Editing a nanobody against a DUF3303 domain-containing protein

The target is a DUF3303 domain-containing protein from Methanosarcinales.

Target sequence: MLYLLEVTYPPENRDEIMKRRMDWEFPEGVAVHERLLVIGQHKMVVIADVPDVKALIEMTGPYTDLAVINFSPVARWEDVKEDVKKEIGV

Starting nanobody, numbered sequentially along the chain: QVQLQESGGGLVQAGGSLRLSCAASAATFSRISIGWYRQAPGKERAAAAAAFVNGQTVAADSVKGRFTISRDNAKNTVYLQMNSLKPEDTAVYYCAAYLPRPPFDPYWGQGTQVTVSS

Backbone model:
């Protein structure tokens, strides 16, 4: 399932989070499409296909003491556009 | 570090319900994600559901709509409500805790047996 992960942290935690990020590997089966830093915010974004609950636990775990981590299932617009057209009658 | 104790397993007829509990040590509960895993005979342990630090929960597709995980931070306990049980849900159920520090290996409880008879 395609997920948007958001890691939001206070400025004082940035350097430790970056150190952990450099040493940490994504779990087996996770296909990472984007790893982004939000310019002008203390926020990282990951867009990835996450295969199961185990992988989701493991990829969100490294920062829970330093950051707020939110994850959302997402869909690409091109993959849902036709269904949305039917739903709204266009 | 983290001690986990599962309870609430037992024998139940198909279509029945059980509620599992995972009690965790108090010092770290609010900062850890807790997963429920199960291991059926002859199979590998698989994640069934998880409760995350931010309050989000997920369930595996095989149990979605039947199993609900919940978290009580006041009691340092995670619950797995299992409804509409099927014989294929027969397994040892384990809770696991994931600490945010290296090594990122989980801590496991001892497990509780759930047996669903047809």

Every structure and every effect on binding here is computed rather than measured.

1. R31->N/N54->G/L99->S comes out far behind the starting design in the prediction, so the start remains the baseline. There, binder R31 in CDR1 hydrogen-bonds through its backbone to target T64, binder N54 in CDR2 bonds to target N70 and the I69 backbone, and binder L99 grazes target G61. The candidate cannot be placed reliably. Losing the N54 bonds is a plausible cause, though no edit is isolated.

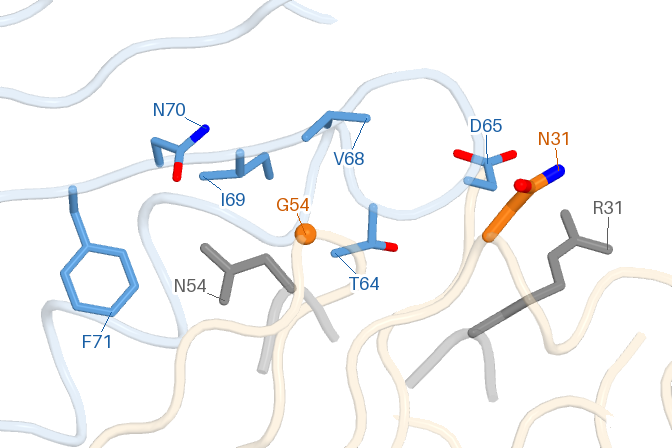
N54->G and R31->N near target T64, I69 and N70, with old side chains gray, new ones orange and target residues blue. Throughout, dashed lines are the polar contacts of just the one model drawn; the text goes by what most predictions agree on, which may be fewer bonds.

2. With F104->Y in CDR3, predicted affinity is higher, and this becomes the baseline. Either ring rests against target W24 and P62, while binder Y37 loses contact with target I57. The added hydroxyl shows no new hydrogen bond, so the contacts leave the gain unexplained.

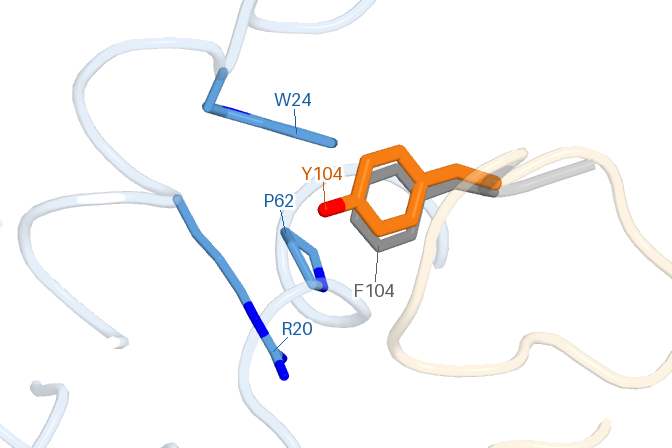
F104->Y beside target R20, W24 and P62.

3. A50->S is expected to be a much weaker binder and is dropped. The CDR2 alanine sits against I57 on a target helix; with serine, no dependable binding mode emerges. This spot probably tolerates a hydroxyl poorly, since burying one without a hydrogen-bond partner is costly.

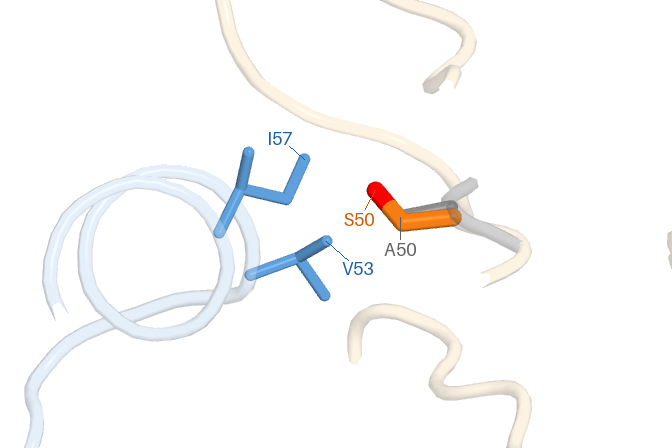
A50->S with target V53 and I57.

4. For G35->T/A50->G/F52->Y, the predicted effect is strongly negative, and the baseline stays. All three original residues lie by target I57, the glycine only marginally, and binder F52 also meets target L56 and F71. The candidate's placement is uncertain. Added bulk, a lost methyl or a new hydroxyl could each disturb this nonpolar cluster.

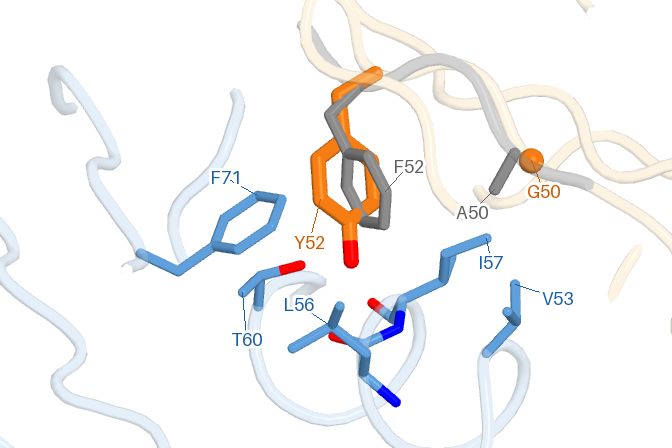
F52->Y and A50->G near target L56, I57 and F71.

5. R31->K comes out ahead in the prediction and is carried forward. Lysine keeps the positive charge and the backbone hydrogen bond to target T64, but lacks arginine's contact with target D65 in this model. Binder F52 also picks up target T60, so the benefit may be indirect.

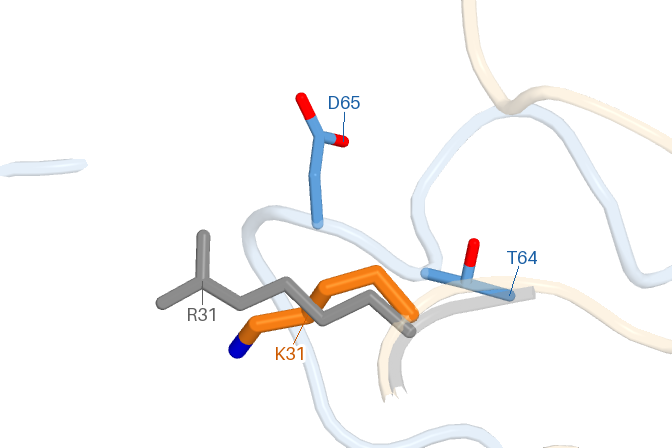
R31->K next to target T64 and D65.

6. R101->G leaves predicted affinity about the same and is not adopted. The CDR3 arginine only brushes target R20 and D65, and glycine is similarly loose against target R20 and P62. Binder P100 loses its backbone hydrogen bond to target R20 at no evident net cost.

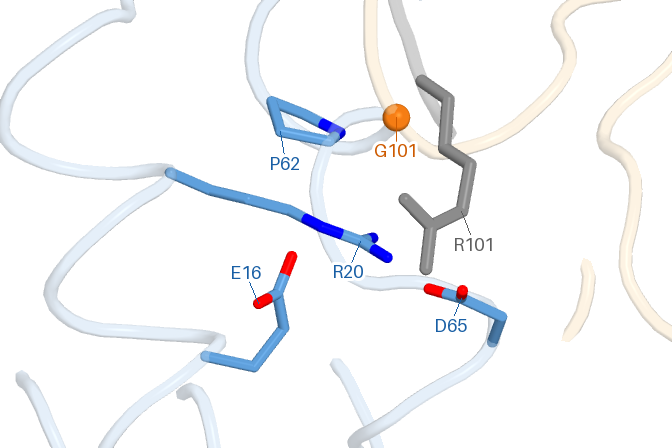
R101->G among target R20, P62 and D65.

7. S33->I/R101->G/P102->L/Y104->F is expected to be a stronger binder and becomes the baseline. Binder G101 now makes a backbone-to-backbone hydrogen bond with target P62, and L102 reaches target W24 and P62, where proline had no lasting contact. The ring at binder 104 leaves target W24 to cover I57, E58, G61 and P62, while binder 33 stays on target I57. This broader CDR3 coverage seems to outweigh the contacts that binder Y37, F52 and Y98 lose with target K54, T60 and E58, respectively.

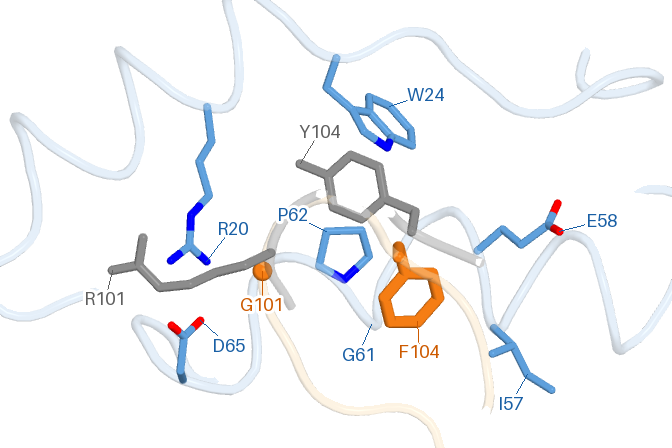
Y104->F and R101->G with target W24, I57, E58, G61 and P62.

8. With N54->M/Q56->R/F104->D, predicted affinity is far lower, and nothing is kept. Methionine loses the bonds to target I69 and N70, and arginine bonds to target N70 instead of the F71 backbone. Aspartate gives up the ring's packing and just skims target E58, a like charge. The bond from binder G101 to target P62 also goes, so several losses may contribute.

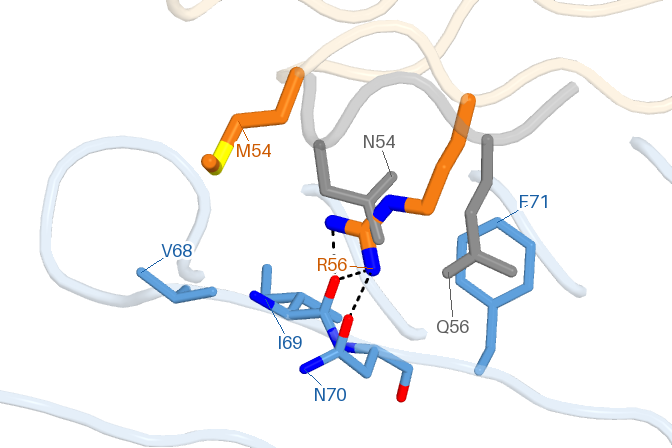
Q56->R and N54->M along target V68, I69, N70 and F71.

9. K31->R/N54->R/F104->K falls far behind in the prediction and is discarded. Binder 31 loses its bond to target T64, binder 54 trades its hydrogen bonds for contact with target V68, and lysine at 104 retains only target E58. Binder P103 moves onto target W24, E58 and P62, but G101 loses its backbone bond. As in candidate 8, both CDR2 bonding and CDR3 packing are disrupted.

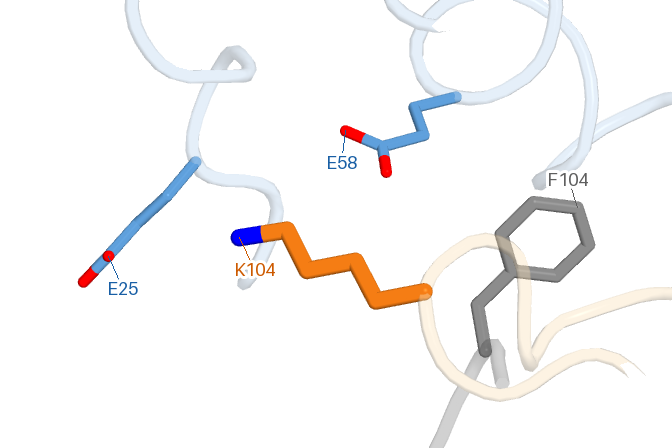
F104->K near target E25 and E58, with the old binder laid onto the new pose.

10. G101->R has a negative predicted effect, so glycine stays. Arginine loses the backbone bond to target P62 and finds no stable contact. The two residues tied in candidate 6, which suggests glycine's flexibility pays off only once the surrounding loop can form that bond.

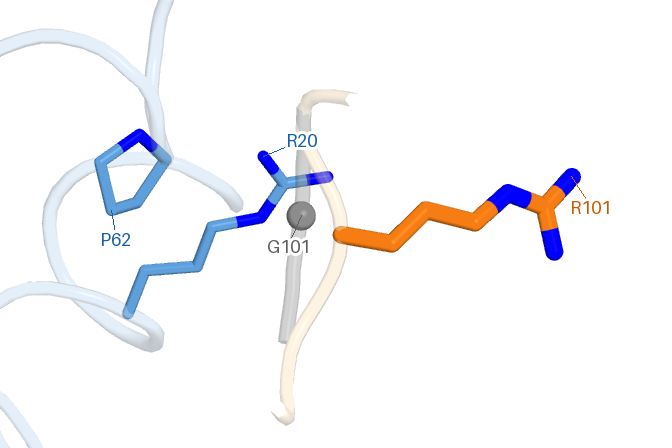
G101->R beside target R20 and P62.

11. For I32->L/F104->L/D105->K, predicted affinity is higher, and all three edits join the baseline. Leucine at 104 covers target I57, E58, G61 and P62 as phenylalanine did, so a ring appears unnecessary. Binder 32 and 105 make no persistent target contact before or after, and binder K31 loses its bond to target T64. These contacts do not account for the gain.

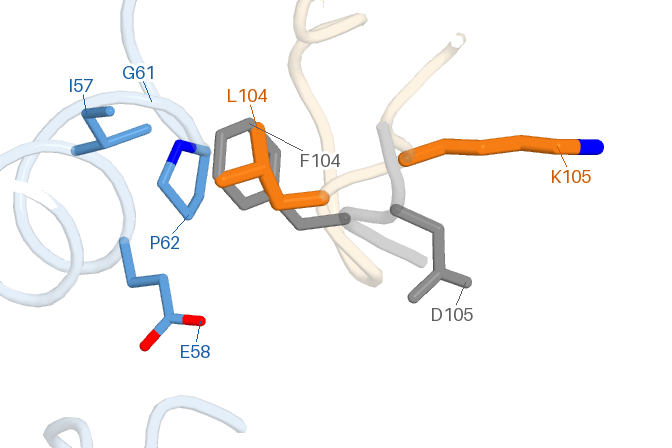
F104->L and D105->K with target I57, E58, G61 and P62.

12. I33->E/Y98->W/L104->F is expected to bind far more weakly and is set aside. All three original residues touch target I57, and the edited complex is too uncertain to read. Phenylalanine at 104 was accommodated earlier, so suspicion falls on the charge at 33 or the larger ring at 98.

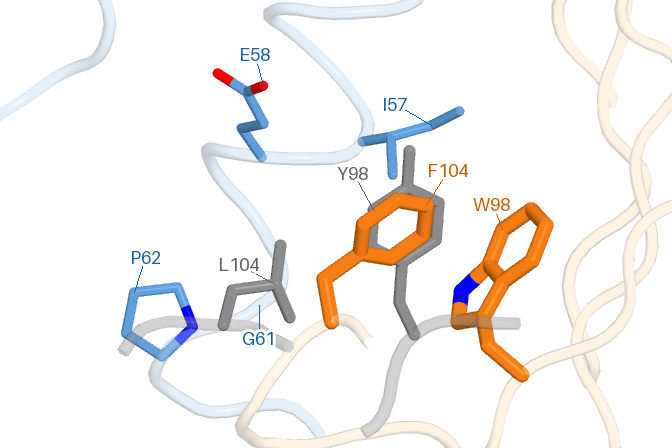
L104->F and Y98->W near target I57, E58, G61 and P62.

13. G101->R, made on the current baseline, comes out behind in the prediction and is not kept. The backbone bond to target P62 dwindles to a glancing contact, supporting the reading of candidate 10.

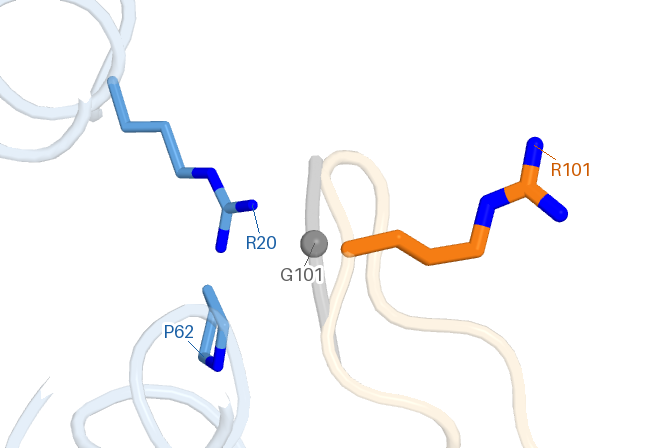
G101->R with target R20 and P62.

14. The predicted effect of Y98->W/L102->G/L104->M is strongly negative, leaving the baseline unchanged. Tryptophan still meets target I57, and methionine keeps target I57, G61 and P62, but glycine forfeits leucine's hold on target R20, W24 and P62. Binder I33 and V53 leave target T64 as binder P100 reaches it, and binder A47 leaves target K54. The missing side chain at 102 is a likely contributor, though not isolated.

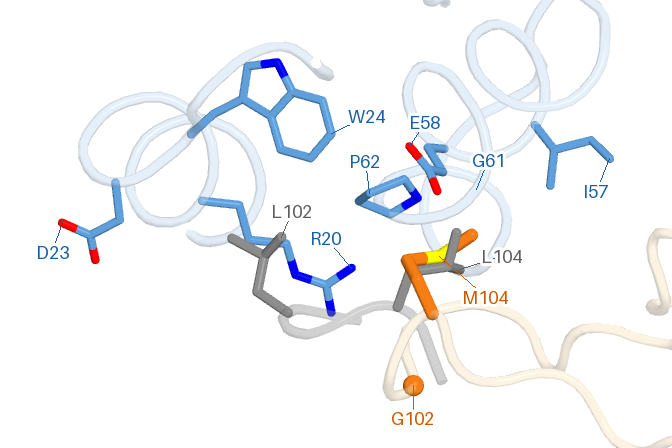
L104->M and L102->G among target R20, W24, I57 and P62.

15. With L32->I/I33->S/G101->R/L102->E, predicted affinity is much lower, and the baseline holds. Serine hardly reaches target I57 and T64, arginine swaps the backbone bond for a like charge near target R20, and glutamate loses the patch around target W24. Binder L104 also slips off target I57. The restored bond from binder K31 to target T64 apparently cannot compensate.

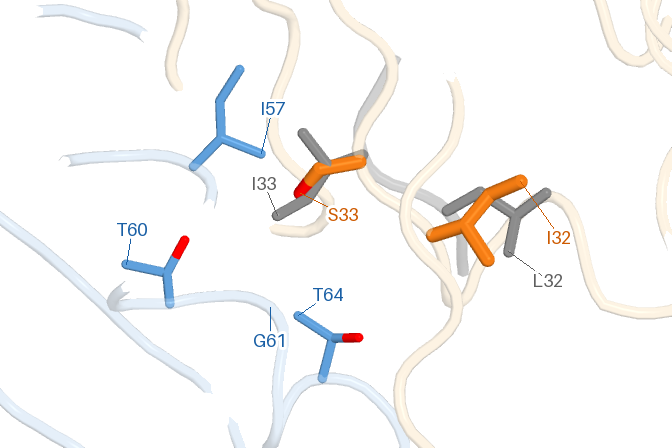
I33->S and L32->I near target I57, T60, G61 and T64.

16. I33->A/F52->V/Q56->Y lands far behind in the prediction and is dropped. No trustworthy arrangement emerges. The first two edits shrink side chains covering target I57 and its neighbors, and the third removes a glutamine that bonds to the target F71 backbone. Any of these could matter.

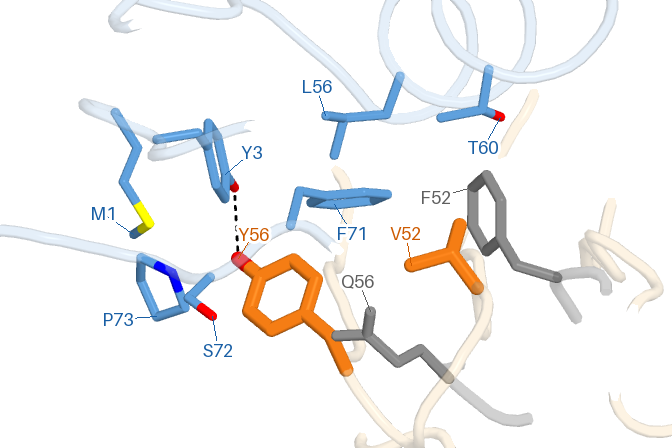
Q56->Y and F52->V beside target L56, T60 and F71.

17. F52->P is expected to be a far weaker binder, so phenylalanine stays. Its ring spans target L56, I57 and F71, bridging helix and strand, whereas the proline variant cannot be positioned with confidence. Proline probably removes that packing and may also distort CDR2.

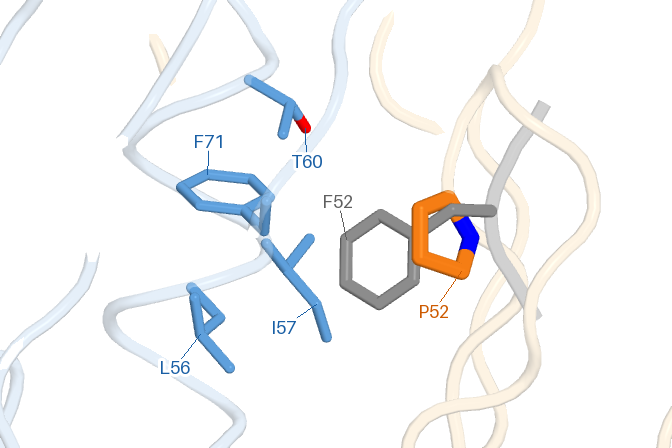
F52->P with target L56, I57, T60 and F71.

18. L102->W comes out about level in the prediction, and leucine is retained. Both side chains lie against target R20, W24 and P62. The backbone bond of binder G101 shifts from target P62 to G61, and binder P100 replaces I33 against target T64. The patch seems to accept a larger hydrophobic group without rewarding it.

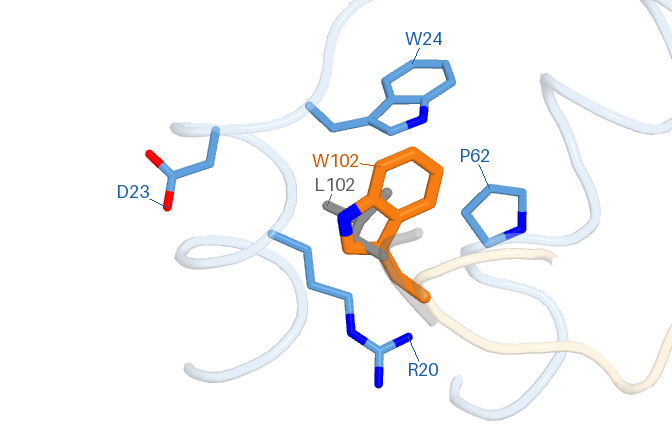
L102->W among target R20, D23, W24 and P62.

The best design is candidate 11, far ahead of the start in the prediction. Its accumulated edits are R31->K/I32->L/S33->I/R101->G/P102->L/F104->L/D105->K.

Final sequence: QVQLQESGGGLVQAGGSLRLSCAASAATFSKLIIGWYRQAPGKERAAAAAAFVNGQTVAADSVKGRFTISRDNAKNTVYLQMNSLKPEDTAVYYCAAYLPGLPLKPYWGQGTQVTVSS

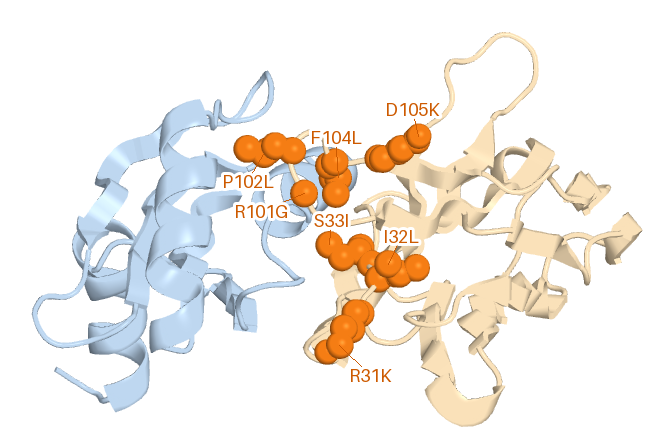
The final complex, with the target pale blue, the binder pale orange and side chains that differ from the start as orange spheres.

The predictions favor a nonpolar cover for target I57, supplied by binder I33, A50, F52, Y98 and L104. Single edits support alanine over serine at 50 and phenylalanine over proline at 52. Binder A47 and V58 extend this surface to target V53. Along the target strand from I69 to F71, the favored designs keep the hydrogen-bonding amides of binder N54 and Q56, although neither was edited alone.

In CDR3, the predictions favor glycine at 101 for a backbone bond near target P62, together with leucine or tryptophan at 102 against target W24 and a hydrophobic residue such as leucine at 104. They disfavor a hydroxyl at 50, proline at 52 and arginine at 101 in the remodeled loop. Charges at binder 33, 102 or 104 and glycine at 102 also look worth avoiding, though that evidence comes only from combined edits.